# Fitting a helical minibinder to a DM13 domain

The target is a DM13 domain-containing protein from Cytophagales, possibly just one domain of it. All structures and binding changes here come from computation, not experiment.

Target: MKNIKVTLLFLLTMGCIGTDIVDDAVPAKVVIQNPIDTLKVGESYQFKARYTDESGEIVNVPISWESANDDIISITADGLATAEMQGSTMVTASHDTAGDTLYLVAGERTTASVSLRTADLMTSSTYPLKGSAELEEKDDGALELRFGTDFKTTSALPGLYVYLSNNLNSTANAYEIGAVDQFEGAQTYPIDAAVGINDFDYVLFYCKPFNVPVGEGLLVP

Starting binder: QEEIKMLKKIRFIVLDIAVKLFKLMKTKKLSKEEMEMLKMLIEKLKKIMKVIQEMMEEAQKKRRQ

Backbone model:
Amino acid sequence: MKNIKVTLLFLLTMGCIGTDIVDDAVPAKVVIQNPIDTLKVGESYQFKARYTDESGEIVNVPISWESANDDIISITADGLATAEMQGSTMVTASHDTAGDTLYLVAGERTTASVSLRTADLMTSSTYPLKGSAELEEKDDGALELRFGTDFKTTSALPGLYVYLSNNLNSTANAYEIGAVDQFEGAQTYPIDAAVGINDFDYVLFYCKPFNVPVGEGLLVP
Amino acid sequence: QEEIKMLKKIRFIVLDIAVKLFKLMKTKKLSKEEMEMLKMLIEKLKKIMKVIQEMMEEAQKKRRQ
């Protein structure tokens, strides 16, 4: 009878499947999603930041934006930075005790601080999607999207397409890459040179004929 | 929230029906009339999908008010 009580208590803790008892809390963090190292004097640039809470979940929160020297680079409450004069300073995005700081030059050209962004592909539908993706700027300035050997998705959909997008629920302002013709394994897609490494937050999979999102990956710097 | 979750579920049911119709068109020998009827059904499913998307967008706007 004692073993039944212990077994029942153990089963109750295992029955709380949604409350994984081995979940480790991580520090909350802020990440500037579209980092640049130089902003052209006289130009403006809209920064975006992402907050991840202590459970590892991305949460929409208000972000505080600050410049260490507003005479060189000003920034609005919404994250719109303007390069006012030649120089360098720090720009900080923060929420609560978490923050991310960029060293930013006001100079001759606006340049991204990364040439590679990565994503883990995940389904948002009843159809499978998994794998790794890389978006890389080549030497000629054009981007290349690559799926890793772990890439796998469905061949059952009547027109599965890949996009770069900032909206998970619409392709209206997305860059269309093309149809998925290989449903697993490593593959490579060229991207027009007019597309910048920081222009889009997501690789988006869409059933184009039915206008239905299938899955996505968040491109992280 | 419950409305949006239900609409997402319905959206995938409609897509699954379309997938089955496309599979039927590929794997069965169909008359010209049968093929045309299936194509019309698929177009109706696309229209239903558009309505579902509009309902989801409207439901999201109400939650943001």

The 65-residue binder leans mostly on its first helix. There, L15 sits against a hydrophobic target patch of Y127, L157, F210 and V212, flanked by the binder's R11, F12, A18, V19 and F22. From helix 2, K46 and M49 also reach the target's F210. Each trial is compared with the baseline, the best design so far.

## 1. L15->P and A18->R

Binder L15 occupies the central patch, and A18 touches target F210. The variant is predicted to bind far worse. No reliable pose emerges: proline probably disrupts the helix, and arginine may crowd F210.

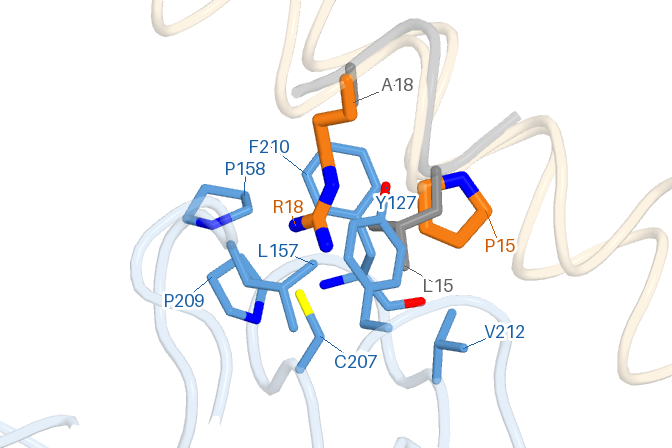
L15->P and A18->R near target Y127, L157 and F210, with old side chains gray, new ones orange and target residues blue. The close-ups each come from a single predicted structure, whose polar contacts are dashed; the discussion ignores those that don't recur across predictions.

## 2. F12->Q and F22->L

Binder F12 rests on target S125, T126 and V212, and F22 on P158 and F210. One would expect this variant to bind more weakly. The pose shifts, and Q12 and D16 hydrogen-bond to target T126, but position 12 loses V212 and position 22 loses F210. The polar gains apparently cannot replace aromatic packing.

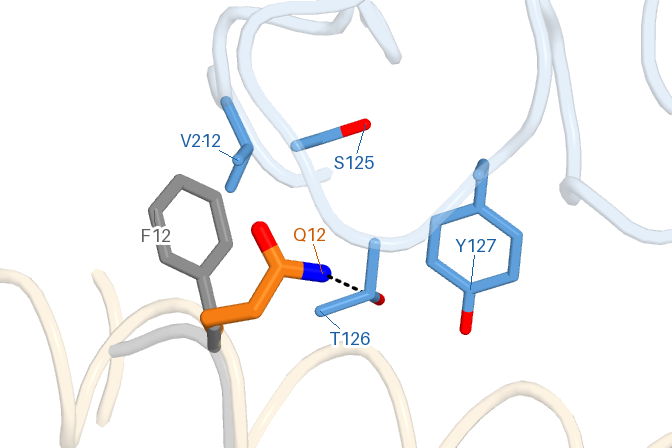
F12->Q beside target S125, T126 and V212.

## 3. M49->E

Binder M49 lies against target F210 and V212. The swap impairs predicted binding. The pose becomes uncertain, plausibly because a charge fits poorly between these nonpolar side chains.

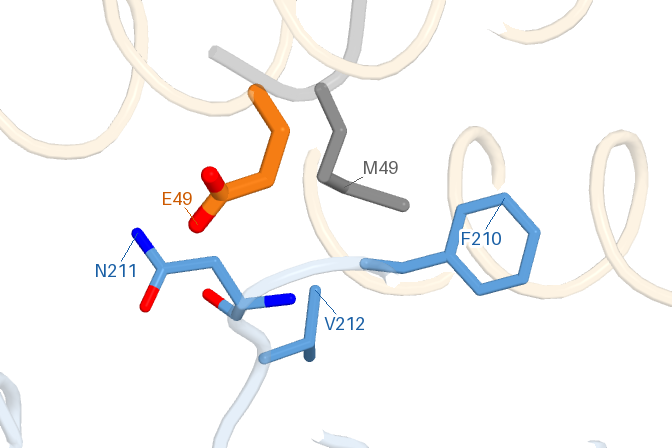
M49->E beside target F210 and V212.

## 4. R11->H and V19->I

Binder R11 lies along target V212 and P213, while V19 meets A156 and L157. Following these swaps, the modelled complex is much less stable. With no dependable pose, either histidine's shorter reach or isoleucine's extra bulk could be responsible.

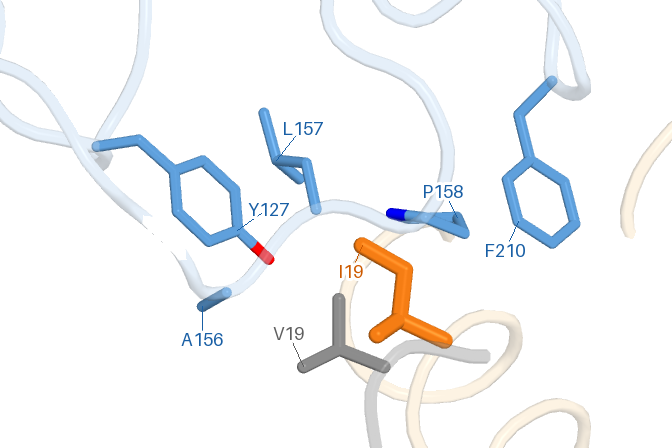
V19->I near target A156 and L157.

## 5. L15->V and D16->W

Binder L15 fills the central patch, whereas D16 only grazes target Y127. The variant is predicted to bind far worse. Its placement is unresolved; valine may fall short of the patch, and tryptophan may not fit beside it.

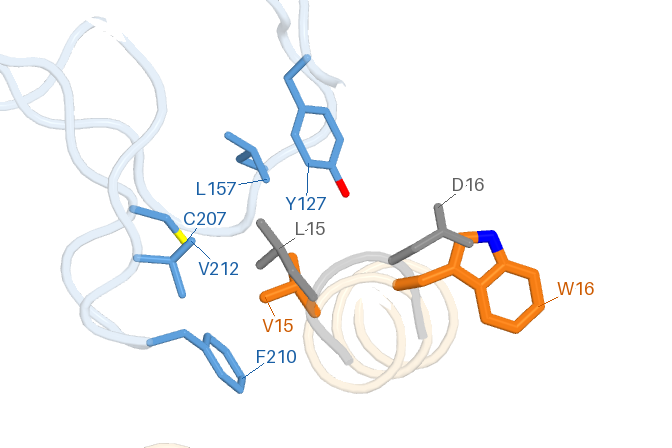
L15->V and D16->W near target Y127, L157 and V212.

## 6. F12->Q

This time binder F12, which covers target S125, T126 and V212, changes alone. One would expect weaker binding than the baseline's. No clear pose forms, suggesting that flexible, polar glutamine is a poor substitute for the ring even with F22 intact.

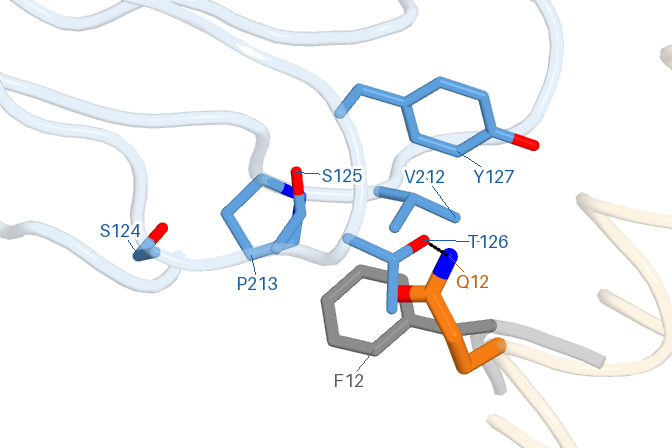
F12->Q near target S125, T126 and V212.

## 7. L15->Q and I42->V

Binder L15 contacts the central patch, and I42 on helix 2 brushes target F210. The pair severely impairs predicted binding. The binder finds no settled position. Burying a polar amide is the likelier cost, though the swaps are not separated.

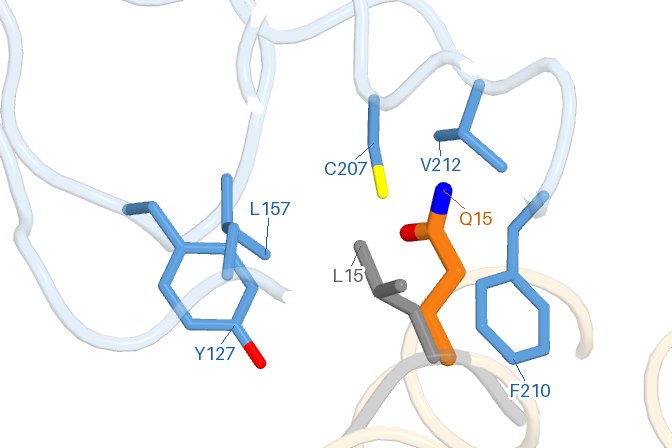
L15->Q near target Y127, L157, F210 and V212.

## 8. V19->I

Binder V19, next to target A156 and L157, now changes alone. The modelled complex is less stable. The pose is again uncertain, but a cost from one extra carbon suggests a tight space. The larger drop in trial 4 hints that R11->H also hurts.

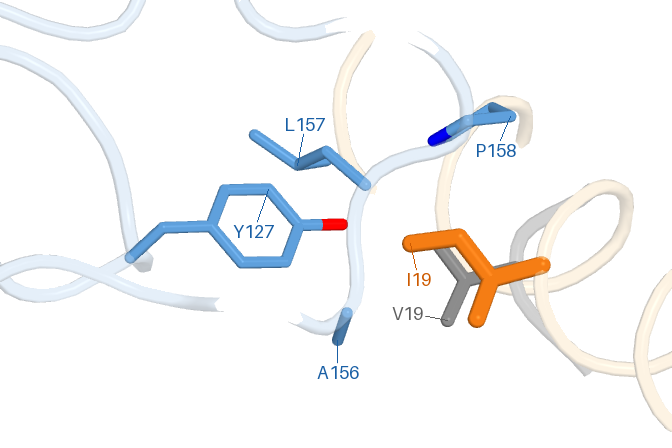
V19->I beside target A156 and L157.

## 9. L15->F and F22->W

Binder L15 sits on the central patch, and F22 on target P158 and F210. The variant is predicted to bind better and becomes the baseline.

F15 keeps leucine's partners and also reaches target C207. W22 holds P158 and trades F210 for L157. Nearby, the binder's V19 and I42 settle against F210, and K23 takes over A156 from V19. Larger rings seem to fill this hydrophobic surface more completely, though neither swap can be credited alone.

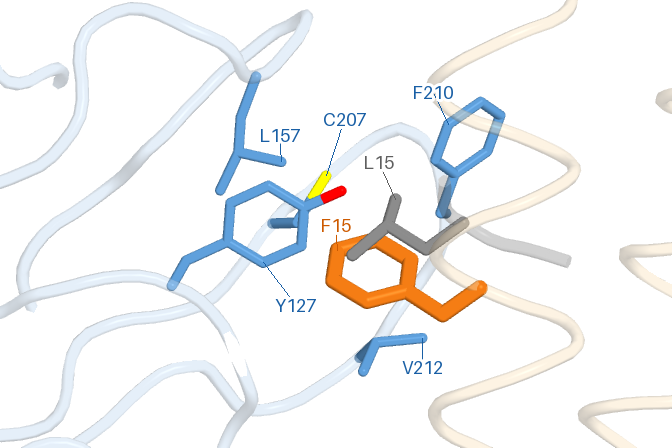
L15->F among target Y127, L157, C207, F210 and V212.

## 10. M49->L

In the new baseline, binder M49 touches target F210. One would expect the variant to bind more tightly, and it is carried forward. L49 leans on target V212 instead. Leucine stays nonpolar, unlike the earlier glutamate, and is less flexible than methionine, which may make it cheaper to hold in place.

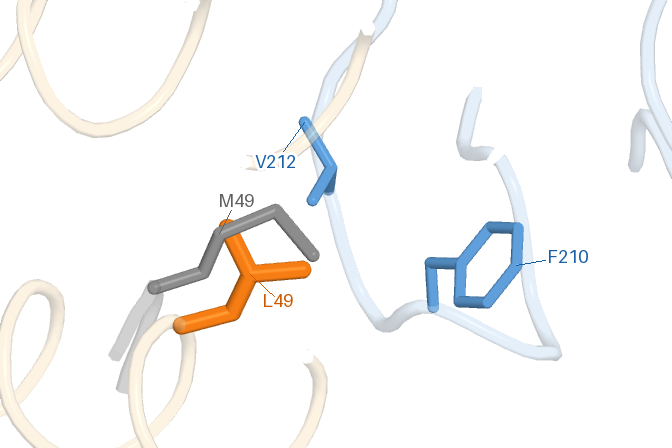
M49->L beside target F210 and V212.

## 11. R11->P and F15->Y

Binder R11 touches target P213, and F15 spans the central patch, including C207. These swaps greatly impair predicted binding. No trustworthy pose remains. Proline could kink helix 1, while tyrosine could push a hydroxyl into nonpolar surroundings.

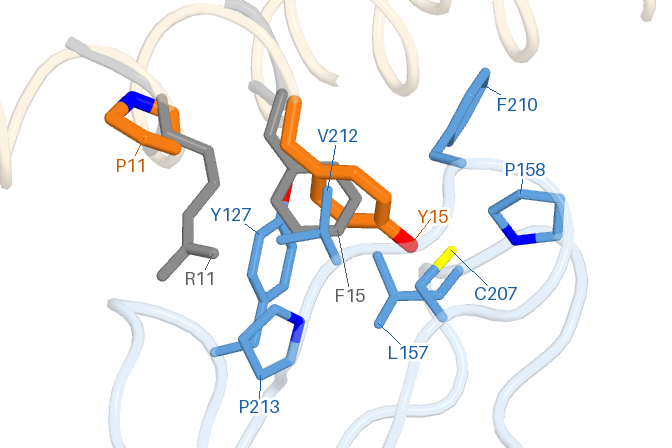
F15->Y and R11->P near target Y127, C207, V212 and P213.

## 12. F15->V and D16->Y

Binder F15 covers the central patch, and D16 now hydrogen-bonds to target Y127. The modelled complex is far less stable. V15 reaches only Y127 and V212, and Y16 finds no lasting partner. The binder's F12, V19 and K23 also lose contacts, as though weakening the center loosens the whole helix.

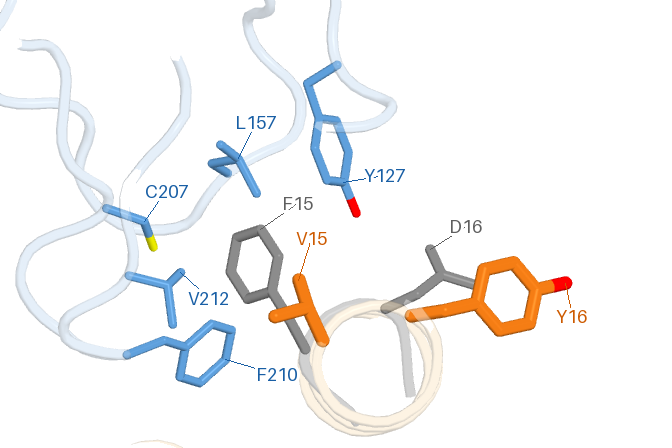
F15->V and D16->Y near target Y127, L157 and V212.

## 13. F12->W and Q53->F

Binder F12 rests on target S125, and Q53 hydrogen-bonds to the backbone of target N169. The variant is predicted to bind far worse. W12 actually gains S124 and V212, so its contacts do not explain the drop. F53 cannot make the hydrogen bond and only skims N169, which may be the cost.

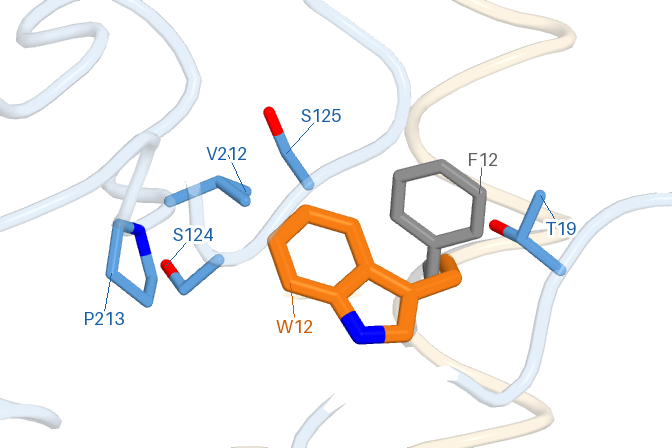
F12->W near target S124, S125 and V212.

## 14. Q60->E

Binder Q60, late in helix 2, has no persistent target contact. One would expect about equally tight binding, and the baseline stays. E60 also stays clear of the target, so its charge probably matters little.

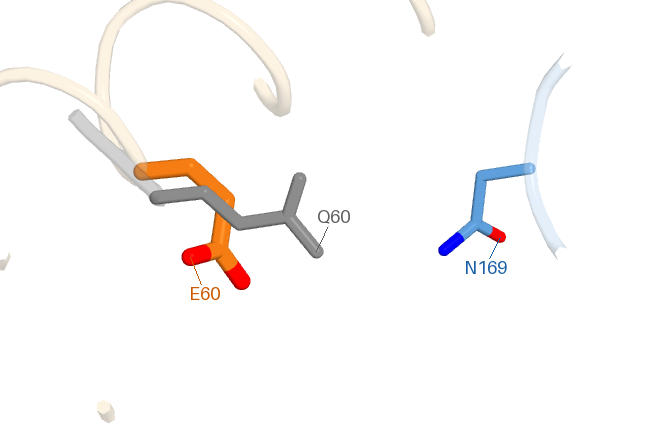
Q60->E, shown with target N169.

## 15. F15->L and K46->F

Binder F15 fills the central patch, and K46 lies against target F210. The pair sharply impairs predicted binding. No convincing pose results. Leucine may give up the ring's reach, but the starting design holds its pose with L15, so crowding by F46 is also a suspect.

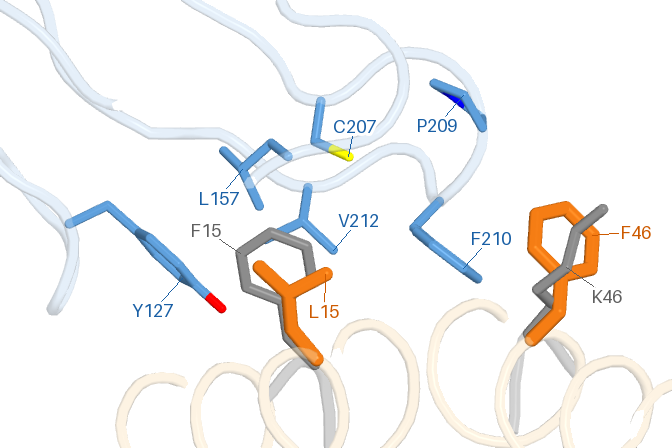
F15->L and K46->F near target C207, P209 and F210.

## 16. F12->Y and V19->R

Binder F12 touches target S125, while V19 nestles against L157 and F210. The modelled complex is much less stable. Its geometry is uncertain. Long, charged arginine seems ill suited to a spot that disfavors even isoleucine, though tyrosine may contribute.

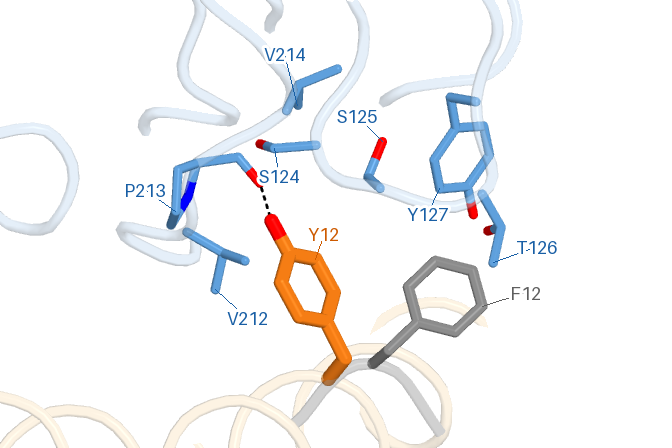
F12->Y near target S124, S125 and V212.

## 17. A18->G and K23->T

Binder A18 touches target F210, and K23 touches A156. The variant is predicted to bind better and becomes the baseline. G18 hardly meets F210 and T23 lets go of the target, while binder L49 gains contact with F210. Smaller side chains may let the helices settle around that ring, but the contacts only partly explain the gain.

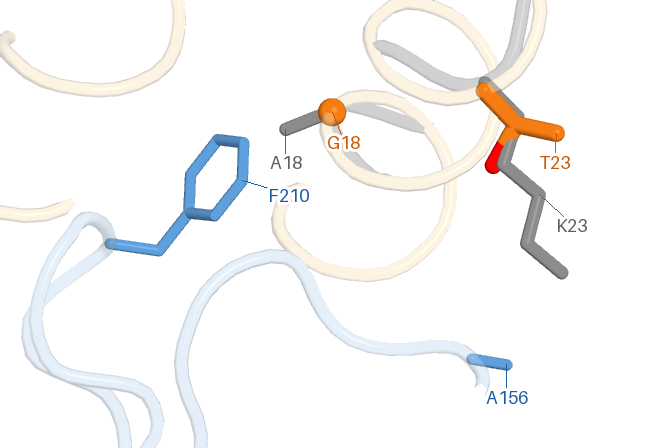
A18->G and K23->T near target A156 and F210.

## What this target wants

The best design carries L15->F, A18->G, F22->W, K23->T and M49->L. It has a confidently modelled interface and is predicted to bind far better than the start.

Final binder: QEEIKMLKKIRFIVFDIGVKLWTLMKTKKLSKEEMEMLKMLIEKLKKILKVIQEMMEEAQKKRRQ

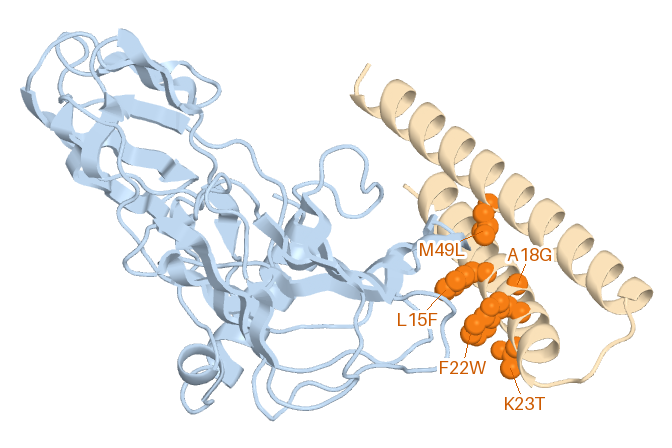
The final complex, with the target pale blue, the binder pale orange and side chains changed from the start as orange spheres.

The predictions favor nonpolar coverage of the target's Y127, L157, C207, F210 and V212. On the binder, that means phenylalanine at 15 in the center, paired with tryptophan at 22 over target L157 and P158. Phenylalanine suits position 12, compact valine suits 19, and leucine suits 49. Binder I42 and K46 help enclose target F210, and glycine at 18 is favored together with threonine at 23.

Polar binder residues hold the rim: D16 hydrogen-bonds to target Y127, and R11 and Q53 to N169, with R11 also lying across V212 and P213.

The clearest things to avoid, each tested alone, are glutamine at binder position 12, isoleucine at 19 and glutamate at 49. Paired swaps also argue, less directly, against proline in helix 1, small or polar residues at 15, and bulky rings in place of D16, K46 or Q53.